# Fitting a nanobody to a viral junction-resolving enzyme

The surface this nanobody covers lies on the crossover junction endodeoxyribonuclease of Sulfolobus islandicus rod-shaped virus 1. It includes a helix, a neighboring hydrophobic strand with backbone groups available for hydrogen bonding, several lysines and a loop near the end of the chain. Every structure and binding effect described here is a computational prediction, not a measurement.

Target sequence: MNIRQSGKYYEYKTLEILEKNGFKALRIPVSGTGKQALPDLIATKNNTIYPIEVKSTSKDVVTVRNFQIEKLFKFCEIFNFCECHPLVTVYYKKYKIVIVYELSQDVRTKEKIKFKYGINS

Starting binder: EVQLVESGGGLVKPGGSLRLSCAASGFTFSKSDMAWFRQAPGKEREFVSKIDSDGKTDYADSVKGRFTISRDNAKNSLYLQMNSLRAEDTAVYYCARHYFEGHTSRLIWGQGTLVTVSS

Numbering is sequential along each chain and follows no antibody scheme. Each step alters the incumbent, the best design so far.

## CDR3 between helix and strand

Problem: What happens when the binder's CDR3 receives Phe100→Arg?

Solution: The change is computed to be strongly unfavorable, and the starting design stays. Phe100 lies against the target's Ile17, Leu18, Asn21, Phe23 and Val100, whereas the arginine variant cannot be placed reliably. This mostly nonpolar patch probably offers little compensation for burying a charge.

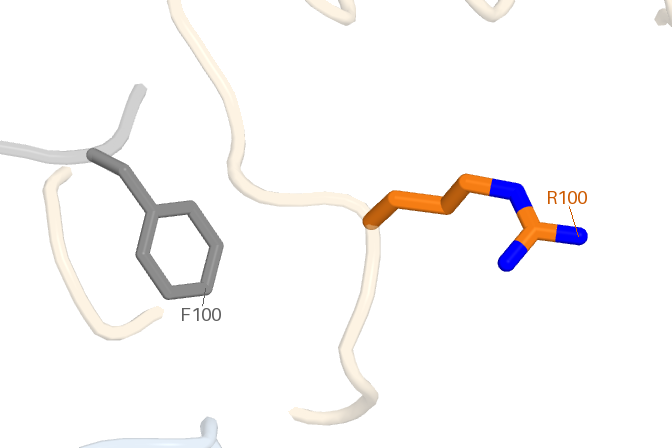
Phe100→Arg is shown with the old binder laid onto the new pose, the old side chain gray and the new orange, while target residues, blue in close-ups, are too distant to appear. In every panel, a dashed line is a polar contact in that particular model; the text follows the consensus of the predictions, so the two can differ.

Problem: How does the binder fare with His98→Trp?

Solution: It outperforms the start in silico and becomes the incumbent. Histidine touches the target's Ile97 and hydrogen-bonds to the Val98 backbone. Tryptophan keeps both interactions and adds packing against Ile17 and Val98, although the binder's Phe100 loses Ile17. The larger ring plausibly fills the space between helix and strand better.

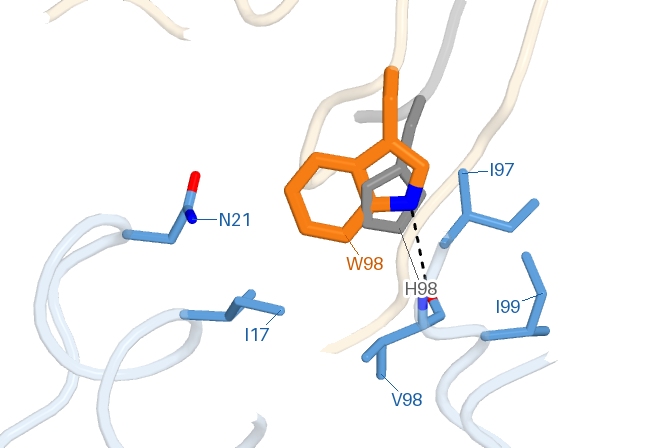
His98→Trp appears beside target Ile17, Asn21, Ile97, Val98 and Ile99.

Problem: What follows from combining Gly102→Trp, Ser105→Tyr and Leu107→Ile in CDR3?

Solution: The modelled interface deteriorates sharply, and the changes are discarded. Previously, the Gly102 backbone bonded to target Lys45, Ser105 bonded to the backbone of target Val98 and Val100, and Leu107 rested on target Tyr117. The variant has no dependable pose. Added bulk may crowd the loop, but no single change can be blamed.

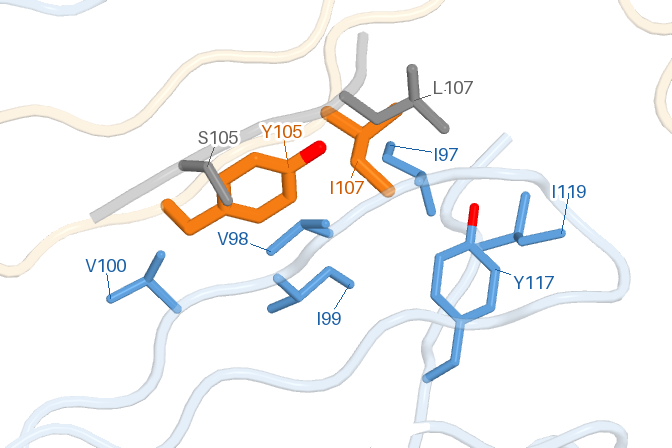
Ser105→Tyr and Leu107→Ile are drawn with target Ile97 through Val100, Tyr117 and Ile119.

## CDR3 and the neighboring loops

Problem: What is the effect of Phe29→Asn in CDR1 with Thr104→Asn and Arg106→Lys in CDR3?

Solution: The modelled interface improves slightly, and all three carry forward. Positions 29 and 106 make no persistent target contact before or after. Thr104 grazes target Val100, while Asn104 also brushes Glu102. Such faint contacts do not reveal which change helps.

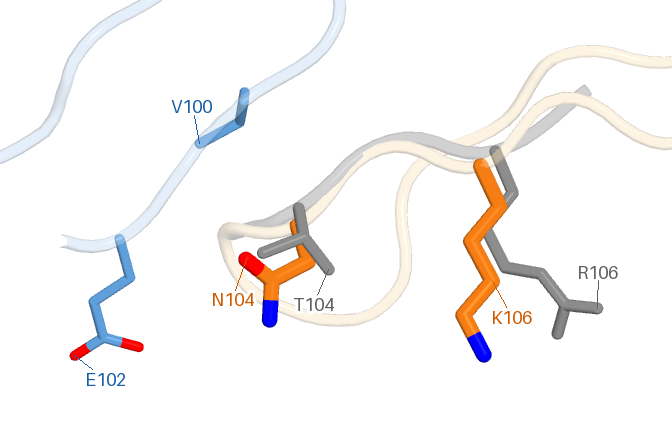
Thr104→Asn and Arg106→Lys are shown with target Val100 and Glu102.

Problem: How do Lys31→Ile in CDR1, Lys56→Ser in CDR2 and Trp98→His in CDR3 perform together?

Solution: They underperform in silico, so the incumbent remains. Ile31 packs against target Asn21, which lysine only skimmed, and position 56 has no lasting contact either way. His98 gives up tryptophan's packing on target Ile17 and Val98. That loss is a plausible cause, though this step does not isolate it.

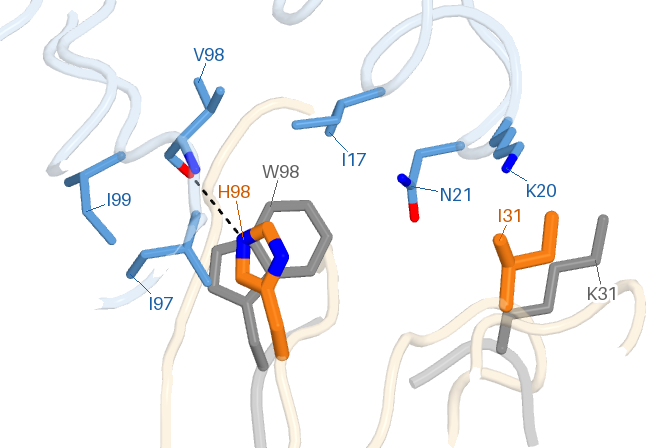
Trp98→His and Lys31→Ile appear with target Ile17, Lys20, Asn21 and Ile97 through Ile99.

Problem: What does Trp98→His do alone?

Solution: The reversal is computed to be unfavorable, and tryptophan stays. Histidine here retains packing on target Ile97 and Val98 and the backbone hydrogen bond, but misses Ile17. The binder's Phe100 regains Ile17, apparently without making up for the smaller ring.

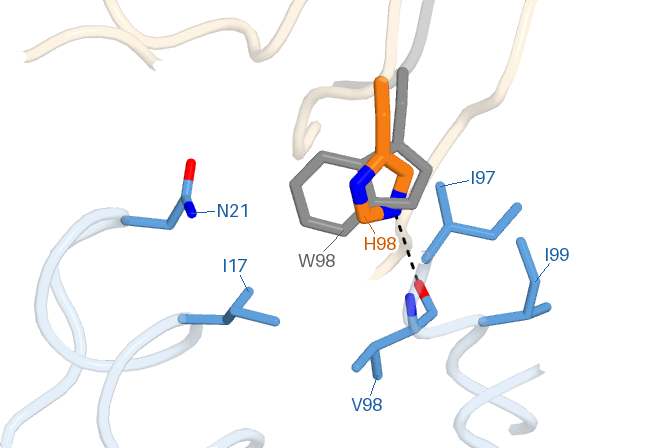
Trp98→His is seen among target Ile17, Asn21 and Ile97 through Ile99.

## Along the target strand

Problem: How does the binder respond to Asn104→Thr?

Solution: The modelled interface deteriorates, so Asn104 is kept. Either residue only brushes target Val100 and Glu102, yet with threonine the binder's Trp98 loses its contacts with Ile17 and Val98. Asparagine may therefore help indirectly, by allowing a loop shape that the branched threonine disfavors.

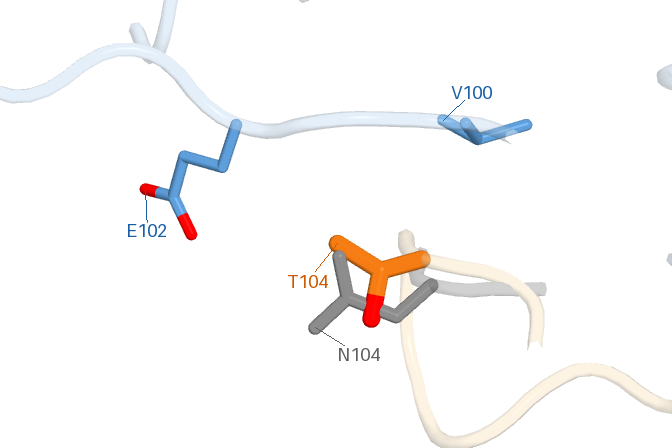
Asn104→Thr is drawn next to target Val100 and Glu102.

Problem: What results from Trp98→Asp in the same loop?

Solution: This variant underperforms by a wide margin in silico and is dropped. Aspartate scarcely reaches target Ile17 and Ile97, and the bond to the Val98 backbone disappears. The binder's Phe100 also loses target Leu18 and Phe23. A short, charged side chain seems poorly suited to this hydrophobic space.

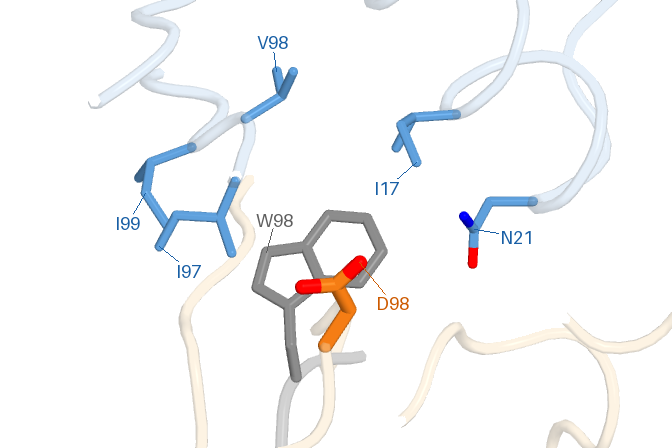
Trp98→Asp appears with target Ile17, Asn21 and Ile97 through Ile99.

Problem: What happens when Asp52→Tyr in CDR2 accompanies Trp98→Met and Ser105→Met?

Solution: The combination is computed to be highly unfavorable, leaving the incumbent in place. No trustworthy pose emerges. The changes remove the carboxylate that pairs with target Lys20, the ring that meets Ile17, and the small serine beside the strand. Any of these losses could contribute.

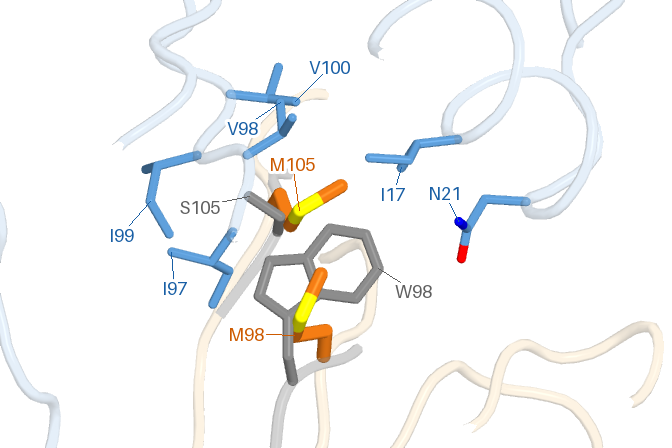
Trp98→Met and Ser105→Met are shown with target Ile17, Asn21 and Ile97 through Val100.

Problem: How does the single binder change Ser105→Val fare?

Solution: The modelled interface deteriorates severely, and serine is retained. Ser105 hydrogen-bonds to the backbone of target Val98 and Val100, while the valine variant finds no reliable placement. Valine lacks a hydroxyl and branches close to the backbone, so the site probably needs something small and polar. The combinations containing tyrosine or methionine here fit that reading.

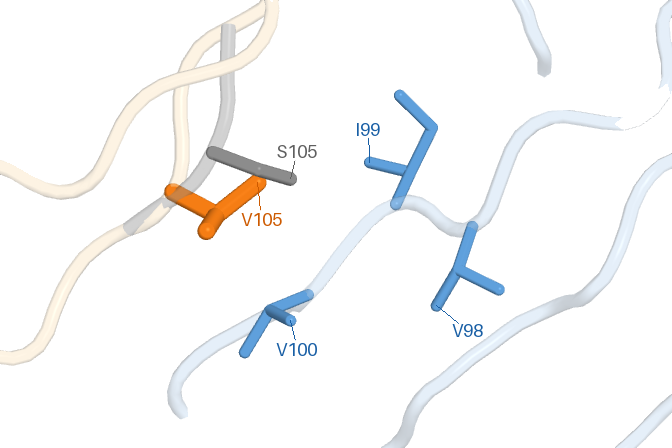
Ser105→Val is drawn beside target Val98, Ile99 and Val100.

## CDR3 and the edges of the site

Problem: What does Tyr99→Glu do in the binder's CDR3?

Solution: It is computed to be favorable and gives a new incumbent. Neither side chain holds a steady contact with the target. Elsewhere, binder Asn29 gains a hydrogen bond to target Asn21, framework Phe37 meets target Ile119, and the backbone of framework Arg45 bonds to target Asn120. Meanwhile, Trp98 loses packing on target Ile97 and Val98, and Phe100 on Leu18. The binder may settle differently, but the contacts do not directly explain the gain.

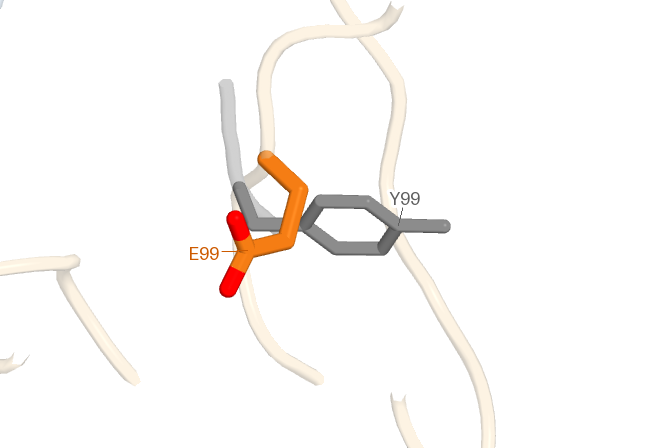
Tyr99→Glu is shown with no target residue near enough to draw.

Problem: What is the consequence of Leu107→Met in the binder?

Solution: Methionine underperforms in silico, so leucine stays. Both pack against target Ile97 and Tyr117, but the backbone hydrogen bond to Tyr117 is lost, as is framework packing on Ile119. New salt bridges from binder Asp54 and Lys56 to target Lys20 and Glu16 do not rescue the design. The less flexible leucine may seat this end of CDR3 better.

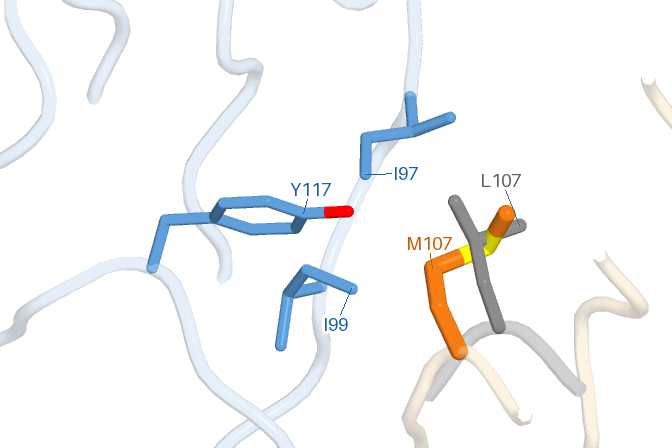
Leu107→Met appears with target Ile97, Ile99 and Tyr117.

Problem: How does Trp98→Met behave by itself?

Solution: The modelled interface deteriorates, and the change is rejected. In this incumbent, Trp98 touches target Ile17 and Asn21 and bonds to the Val98 backbone. Methionine keeps only Ile17. Hydrophobicity alone appears insufficient, since methionine has neither the broad ring nor its NH donor.

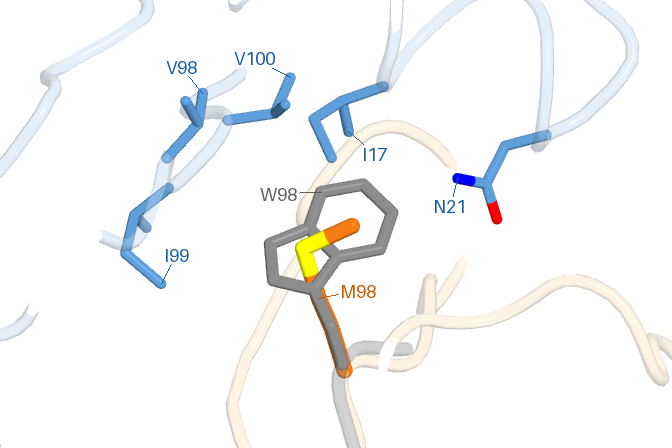
Trp98→Met is seen with target Ile17, Asn21 and Val98 through Val100.

Problem: What comes of making Trp98→His, His103→Pro and Asn104→Ser together in CDR3?

Solution: The set is computed to be unfavorable, and the incumbent stands. His98 keeps target Ile17 and the Val98 bond but loses Asn21. Pro103 still packs on target Tyr50 and Glu102, trades His85 for Leu87, and forfeits the hydrogen bond to Tyr50. Ser104 preserves asparagine's bond to the Glu102 backbone. Histidine at 98 was unfavorable alone, so the effects of the other changes remain unresolved.

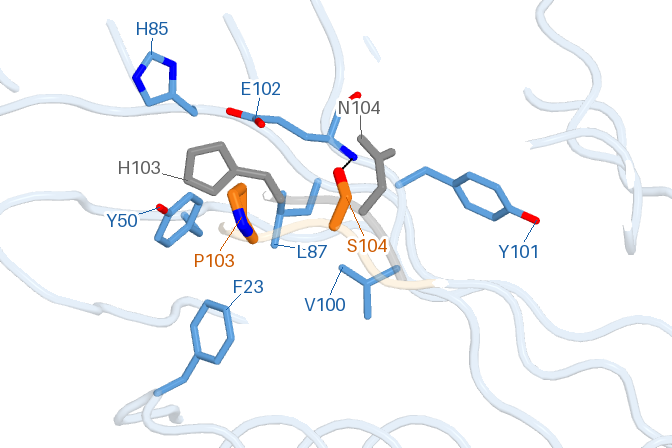
His103→Pro and Asn104→Ser are drawn with target residues including Tyr50, His85, Leu87 and Glu102.

## The whole interface

The best design carries Phe29→Asn, His98→Trp, Tyr99→Glu, Thr104→Asn and Arg106→Lys. It far outperforms the start in silico, and its interface is predicted with confidence.

Final binder: EVQLVESGGGLVKPGGSLRLSCAASGFTNSKSDMAWFRQAPGKEREFVSKIDSDGKTDYADSVKGRFTISRDNAKNSLYLQMNSLRAEDTAVYYCARWEFEGHNSKLIWGQGTLVTVSS

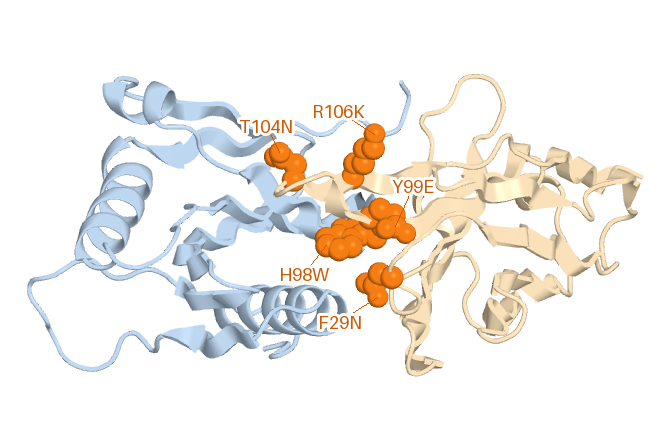
The final complex shows the target in pale blue and the binder in pale orange, with side chains that differ from the start as orange spheres.

The predictions favor a CDR3 that combines aromatic packing with hydrogen bonds to the target strand. That means a large ring with a donor at binder position 98, phenylalanine at 100 against the nonpolar patch, a small serine at 105, and leucine at 107 against target Tyr117. Glu99 and Asn104 are also preferred, possibly for their influence on loop shape.

Around this core, binder Asp33, Asp52, Glu44 and Asp58 pair with target lysines, His103 bonds to target Tyr50, and framework aromatics cover target Tyr95 and Ile119. These contacts appear in the final model, but no step tests them individually.

The predictions argue against aspartate, histidine or methionine at 98, arginine at 100, methionine at 107, and larger replacements for the serine at 105.